The starting design was a 68-residue minibinder that laid its beta sheet against a polymerase nucleotidyl transferase domain-containing protein from Streptomyces. All structures and binding outcomes here are computational estimates, and none has been measured.

Target sequence: MSDLMSVSFGPMPLLTDALAGLEGVHRAYICGSWAARYNGEPGPPPADVDVLAVGDPDADALFDLAEEASRRLRRVVNVHRVSAEGWEARTDDPFLTSVRERPLVQLNLDLEAQ

Starting binder sequence: QITGFEKKENTAEIVFSSKLGRINVYARREKDGTIRAGPSVYVPNDADKARFRALGEELARKALALLQ

In silico complex, binder last:
Amino acid sequence: MSDLMSVSFGPMPLLTDALAGLEGVHRAYICGSWAARYNGEPGPPPADVDVLAVGDPDADALFDLAEEASRRLRRVVNVHRVSAEGWEARTDDPFLTSVRERPLVQLNLDLEAQ
Amino acid sequence: QITGFEKKENTAEIVFSSKLGRINVYARREKDGTIRAGPSVYVPNDADKARFRALGEELARKALALLQ
């Protein structure tokens, strides 16, 4: 319980701050097994942190963000970029379908951008 | 299957996507000449994680080779 709670809260402030400082990110979510544990679904502790960045951020900047976040969190941070148009249009993309069908934790980027 | 591919002078990106998961690989040549690659793997079913991680490593090696 305490380990899962500690993992659940640790990534959110760091990722929120990093993503809020990045141009082109309109919205961001944590998805995958971390989000599932955060929302109460049972399972093993998440090995990775999966991030969906919605918008048009620079690929180099995302690469740097993922590496720095992984270093500071001491676990793999996977970052996937999707256009705002693709996310909002509800396309038949199997990746987006899978992400939408599972728990998501939205990161509040507005707190950092104020 | 490969659903995205882009190669520039100093960067390469490969996207593999299927119903079971997605792999994004980004590779970059640094100013000192070092080439780095980082696969990002999304696989919702734990039974497929080992296979997708292995494929991610293979795609990363291919991306590195593109920048040699």
């Amino acid at each position: 319980m305490s380990d899962l709670m500690s993992v659940s809260f640790g990534p959110m402030p760091l990722l929120t701050d990093a993503l809020a400082g990045l141009e082109g990110v309109h919205r961001a979510y944590i998805c995958g097994s971390w989000a599932a544990r955060y929302n109460g679904e049972p399972g093993p502790p998440p090995a990775d942190v999966d991030v969906l960045a919605v918008g048009d951020p620079d690929a180099d900047a995302l690469f740097d963000l993922a590496e720095e976040a992984s270093r500071r969190l001491r676990r793999v941070v996977n970052v996937h970029r999707v256009s705002a148009e693709g996310w909002e249009a509800r396309t038949d993309d199997p990746f987006l379908t899978s992400v939408r069908e599972r728990p998501l934790v939205q990161l509040n980027l507005d707190l950092e951008a104020q | 299957q490969i659903t995205g591919f882009e190669k520039k002078e100093n960067t390469a990106e490969i996207v593999f996507s299927s119903k079971l998961g997605r792999i994004n690989v980004y590779a970059r040549r640094e100013k000192d000449g070092t080439i780095r690659a980082g696969p990002s793997v999304y696989v919702p079913n734990d039974a497929d994680k080992a296979r997708f991680r292995a494929l991610g490593e293979e795609l990363a090696r291919k991306a590195l080779a593109l920048l040699q």

On one side, the binder's Tyr26, Arg28 and Arg36 gathered around Phe63 on a target helix, reaching its acidic neighbors Asp60, Asp64 and Glu67. The binder's fourth strand ran along target Asn78 and Val79, and its Tyr42 sat among target Cys31, His80, Phe95 and Val99. Binder Glu13 and Arg53 formed salt bridges with target Arg81 and Asp48, respectively. Each trial changed the best design so far, called the template, and was compared with it.

The first trial combined Asn24Arg, Arg28Phe and Arg36Tyr, and came out far behind in the prediction. No reliable pose emerged. Asn24 had hydrogen-bonded to target His80, while the two arginines had paired with the acidic helix. Losing those charges is a plausible cause, though the three changes cannot be separated.

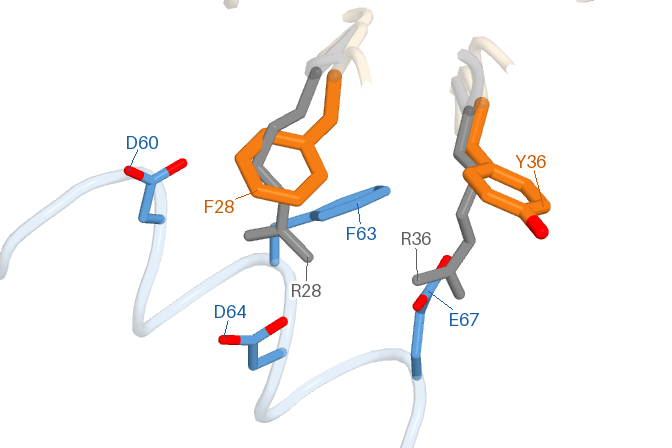
Arg28Phe and Arg36Tyr are laid onto the earlier pose near target Asp60, Phe63, Asp64 and Glu67, with old side chains gray, new ones orange and target residues blue. Only one of the repeated predictions is pictured each time, with dashes for its possible hydrogen bonds; the description keeps to bonds found in a majority of the models.

With Pro44Ala in trial 2, computed binding went up. The loop proline had rested against target Arg102, whereas alanine hydrogen-bonded to it through the backbone, perhaps helped by the added flexibility. Binder Asp46 and Lys49 also gained salt bridges to target Arg37 and Asp50, respectively. This became the template.

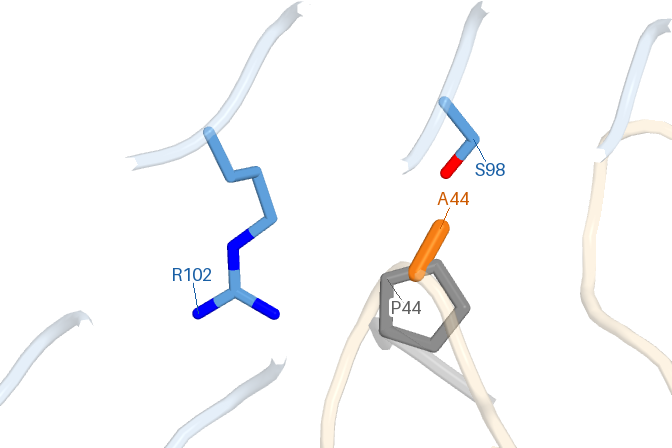
Pro44Ala is shown with target Ser98 and Arg102.

Trial 3 brought together Tyr26Phe, Gly38Leu and Lys49Arg, and was predicted to improve binding. On the third strand, Phe26 kept the ring's packing but gave up the hydrogen bond to target Asp60. On the fourth, Leu38 lay against target Phe63 and Glu67, where glycine had offered almost nothing. Arg49, in the binder's helix, retained salt bridges to target Asp48 and Asp50 and added packing on Asp48, while binder Val43 gained a backbone hydrogen bond to target Arg102. Fuller packing may explain the gain, and all three changes were carried forward.

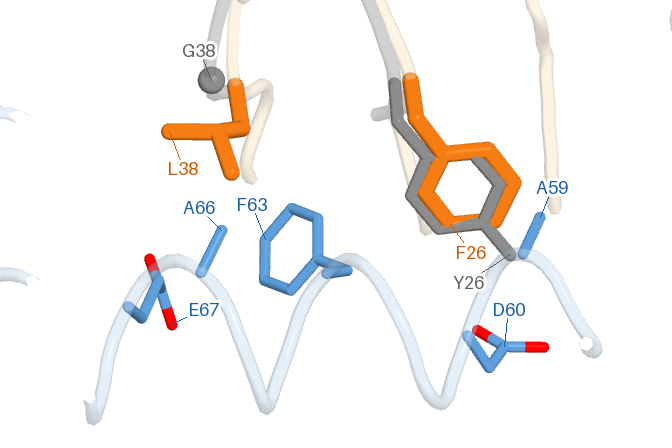
Tyr26Phe and Gly38Leu appear beside target Ala59, Asp60, Phe63, Ala66 and Glu67.

Ala37Leu, in trial 4, lowered predicted affinity. Both side chains at this fourth-strand position only grazed target Phe63, so the extra bulk bought no packing. The contacts do not explain the decline.

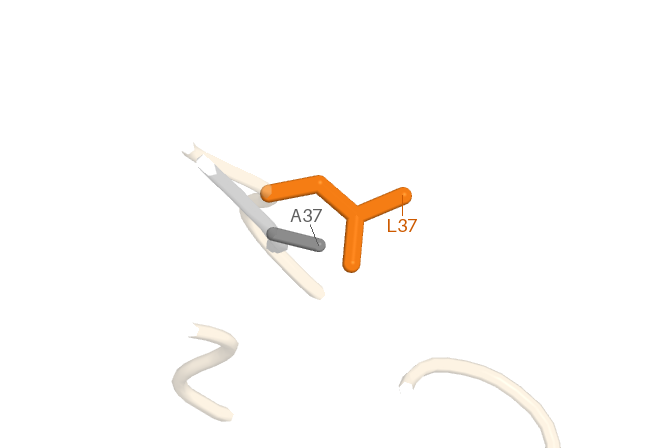
Ala37Leu is shown with no target residue near enough to draw.

In trial 5, Ser18Thr, Val41Ile and Tyr42Arg were strongly disfavored by the calculation. Position 18 stayed peripheral, and Ile41 preserved the backbone hydrogen bond to target Asn78. Arg42 reached target Asp50 but lost tyrosine's contacts with Ser98 and Val99, and binder Val43 let go of target Arg102. A charge in this largely nonpolar pocket seems the likeliest problem, although it was not tested alone.

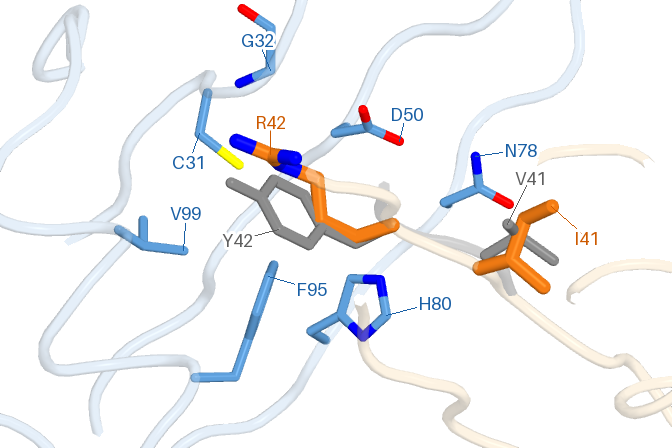
Tyr42Arg and Val41Ile are drawn with target Cys31, Asp50, Asn78, His80, Phe95 and Val99.

Trial 6 paired Ser18Asp with Phe26Tyr and left computed binding about level. Aspartate, like serine, hardly met target Pro94. Tyrosine restored the hydrogen bond to target Asp60 without a clear benefit, and the template stayed.

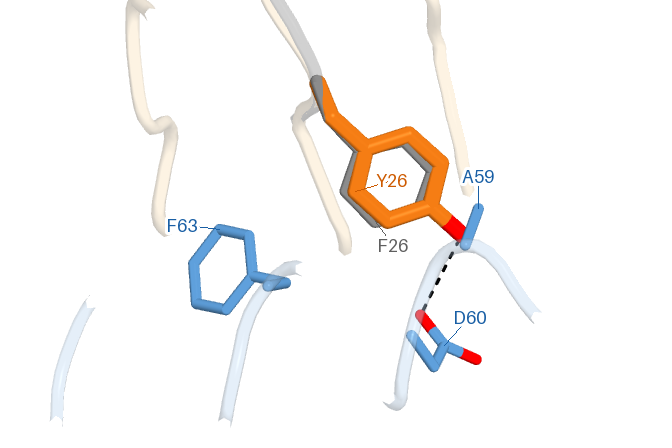
Phe26Tyr sits beside target Ala59, Asp60 and Phe63.

Arg28Tyr alone, in trial 7, was predicted to impair binding severely. The variant had no dependable pose. On the third strand, arginine had bridged target Asp60 and Asp64 while lying against Phe63. A neutral ring cannot form those salt bridges, which suggests that this site needs positive charge.

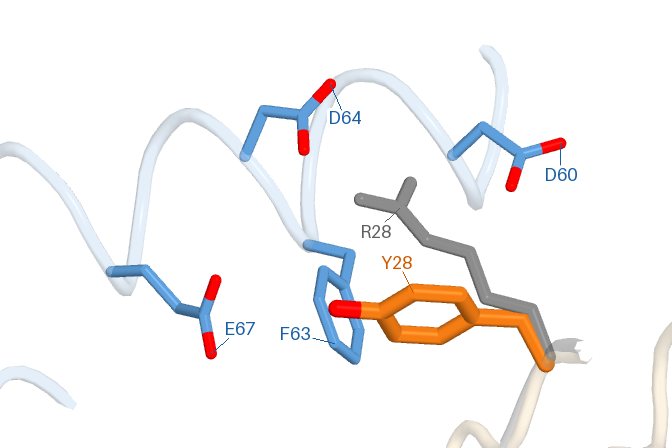
Arg28Tyr is overlaid on the earlier pose near target Asp60, Phe63, Asp64 and Glu67.

Ser17Ala made little difference to predicted affinity in trial 8. The second-strand serine had only brushed target Asp93 and Phe95, and alanine made no consistent contact, so there was apparently little to lose.

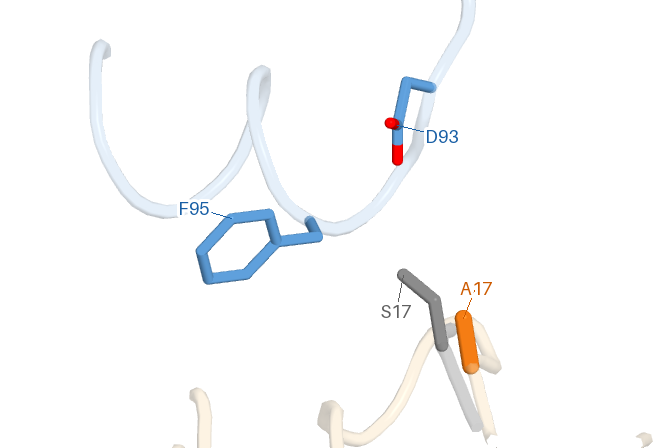
Ser17Ala is shown near target Asp93 and Phe95.

Trial 9 tried Arg22Gln, and the prediction was again roughly even. Both residues packed against target His80 and Phe95 from the third strand, implying that contact mattered more than charge here.

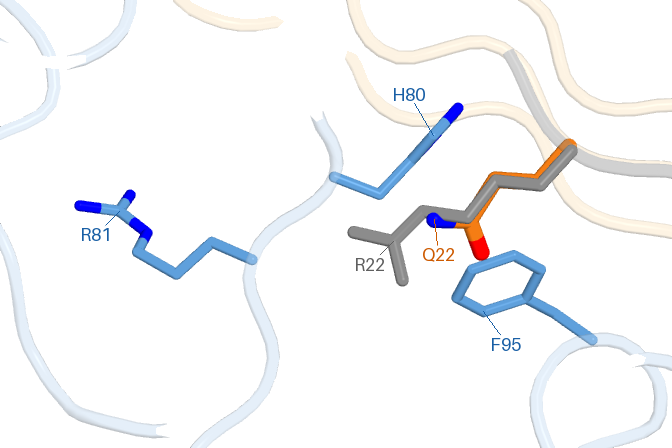
Arg22Gln appears with target His80, Arg81 and Phe95.

Lys19Leu and Arg28Lys, in trial 10, finished about level with the template in the calculation. The loop leucine settled against target Pro94, which lysine had scarcely reached. Lys28 preserved both salt bridges and the Phe63 packing, consistent with either long, positive side chain serving there. Neither change was kept.

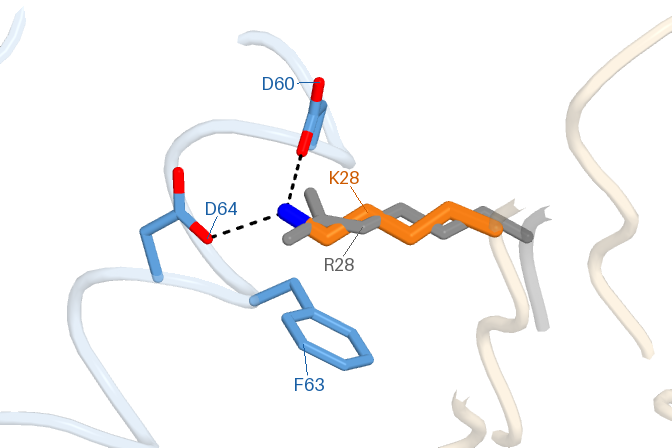
Arg28Lys is drawn with target Asp60, Phe63 and Asp64.

Computed binding went down in trial 11, with Glu13Asp, Lys19Met and Val43Glu. The shorter Asp13, on the second strand, lost the salt bridge to target Arg81, and Glu43 lost the backbone hydrogen bond to target Arg102. Met19 gained packing on target Pro94, but either loss could have outweighed it.

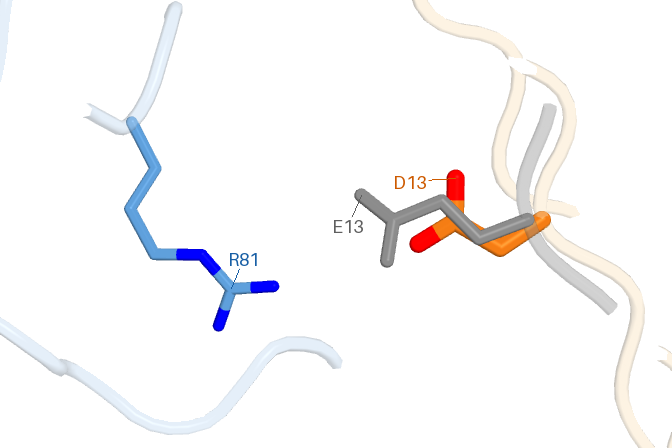
Glu13Asp is shown beside target Arg81.

Trial 12 tested Phe26Tyr by itself, and predicted affinity held steady. The packing remained and the hydrogen bond to target Asp60 returned. The hydroxyl therefore seems optional, which points to the other two changes as the source of the gain in trial 3.

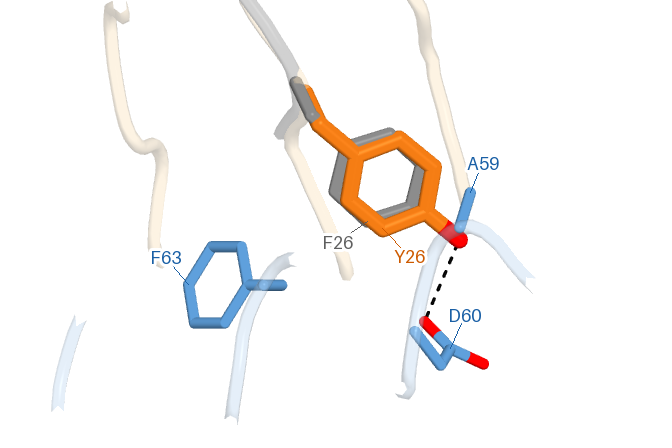
Phe26Tyr is pictured with target Ala59, Asp60 and Phe63.

Ser18Thr, Phe26Leu and Arg28His put trial 13 far behind in the prediction. Thr18 remained marginal, and Leu26 touched target Ala59 and Phe63 but no longer Asp60. His28 managed a hydrogen bond to Asp60 but neither salt bridge. Histidine is shorter and mostly uncharged, so it is a likely contributor.

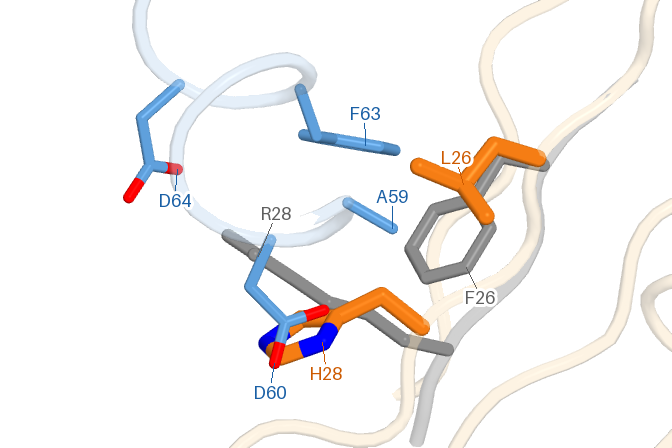
Arg28His and Phe26Leu are shown against target Ala59, Asp60, Phe63 and Asp64.

Trial 14 introduced Arg36Tyr, Ser40Tyr and Tyr42Ser, and computed binding fell sharply. No convincing pose was found. Along the fourth strand, the changes removed the charge that paired with target Glu67, put a bulky ring beside target Asn78 and took the ring out of the His80 and Phe95 pocket. Any of these could have been responsible.

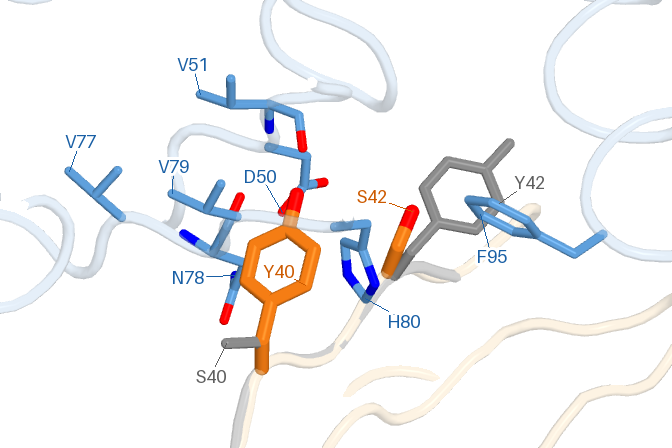
Tyr42Ser and Ser40Tyr are laid onto the earlier pose near target Asp50, Asn78, Val79, His80 and Phe95.

The calculation had no clear preference on Leu38Met in trial 15. Methionine kept leucine's packing on target Phe63 and Glu67 and extended it to Ala66. Either hydrophobic side chain appeared to cover this patch adequately, and leucine stayed.

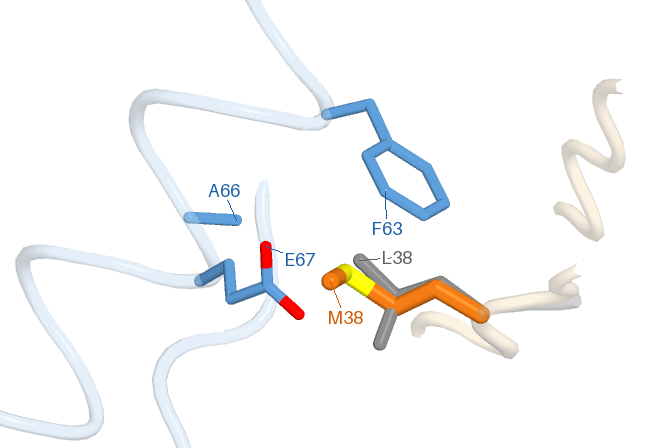
Leu38Met is drawn with target Phe63, Ala66 and Glu67.

With Glu13Gln and Ser40Lys in trial 16, predicted affinity was much lower. Neutral Gln13 gave up the salt bridge to target Arg81. Lys40 found the backbone of target Val77, but binder Tyr42 and Val43 lost their hydrogen bonds to target Ser98 and Arg102, respectively. The long lysine may have disturbed the seating of the strand, though its effect was not isolated.

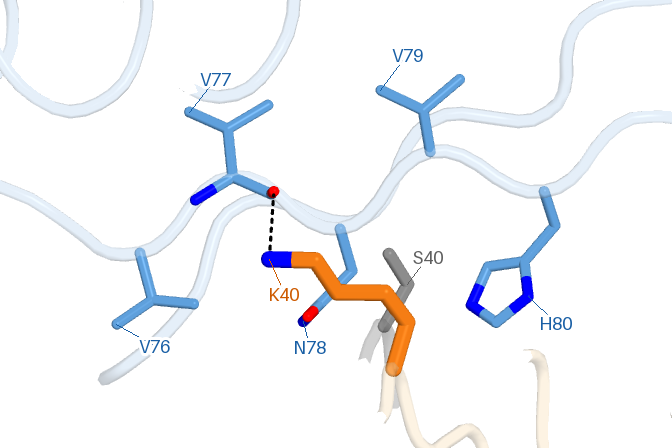
Ser40Lys is shown along target residues Val76 through His80.

Trial 17 combined Phe26Arg and Asp46Glu, and came out ahead in the prediction. Arg26 still packed on target Ala59 and Phe63, and added a salt bridge to Asp60. In the binder's helix, Glu46 kept a hydrogen bond to target Ser33 and now packed against it, but lost the salt bridge to target Arg37 and approached the like-charged Asp50. Binder Tyr42 gained a hydrogen bond to target Arg102, while binder Glu13 lost its bridge to Arg81. More positive charge on the acidic helix is a reasonable but unproven explanation. Both changes entered the template.

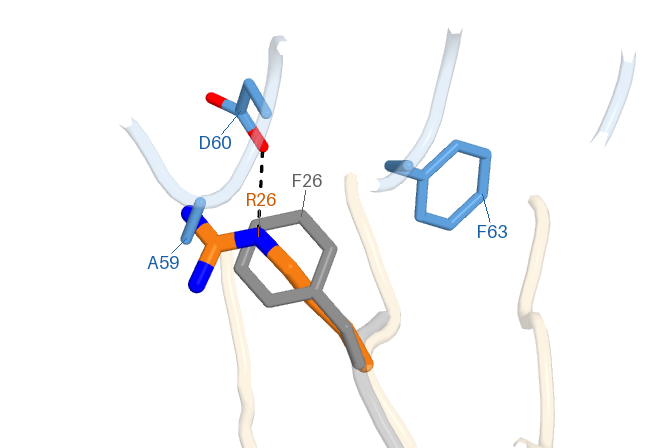
Phe26Arg appears beside target Ala59, Asp60 and Phe63.

Arg28His and Val43Gln, in trial 18, were heavily disfavored by the calculation. His28 held on to target Asp60 but lost both salt bridges and the Phe63 packing. Gln43 only skimmed target Asp48, and binder positions 42, 43 and 44 all lost their hydrogen bonds to target Arg102. Both regions lost contacts, so the blame cannot be assigned to one change.

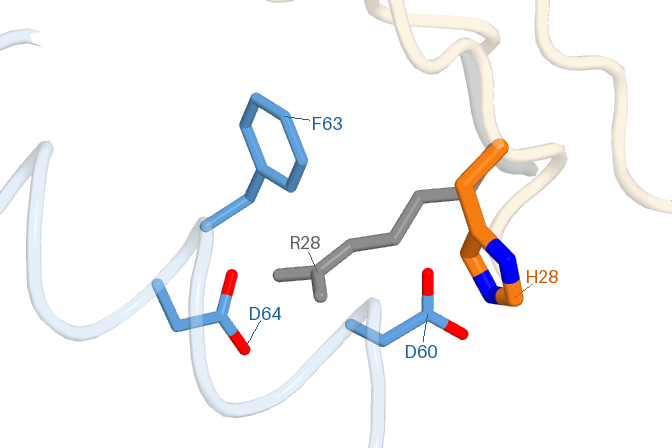
Arg28His is drawn with target Asp60, Phe63 and Asp64.

The best design overall came from trial 17. It carried Tyr26Arg, Gly38Leu, Pro44Ala, Asp46Glu and Lys49Arg relative to the start, with a confidently modelled interface and far higher predicted affinity.

Final binder sequence: QITGFEKKENTAEIVFSSKLGRINVRARREKDGTIRALPSVYVANEADRARFRALGEELARKALALLQ

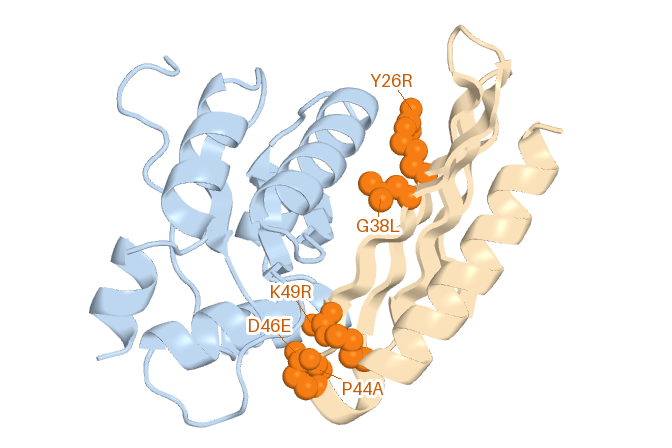
The final complex shows the target in pale blue and the binder in pale orange, with side chains that differ from the start as orange spheres.

Against this target, the predictions favor long, positive side chains around the acidic helix. The clearest case is binder position 28, where arginine or lysine can bridge target Asp60 and Asp64. The best design adds arginines at 26 and 36, with a hydrophobic residue at 38 (leucine, or equally methionine) covering target Phe63. Arginines at binder positions 49 and 53 meet a second acidic patch, at target Asp48 and Asp50.

Along the fourth strand and its loop, the predictions favor a small serine at 40, a backbone hydrogen bond from 41 to target Asn78, and tyrosine at 42 to fill the pocket. Valine at 43 and alanine at 44 let the backbone engage target Arg102. Binder positions 17, 18, 19 and 22 look more tolerant. The calculations argue against a ring at 28 or leucine at 37 and, less certainly because they came only in combinations, against large residues at 40, replacing Tyr42, or polar side chains at 43.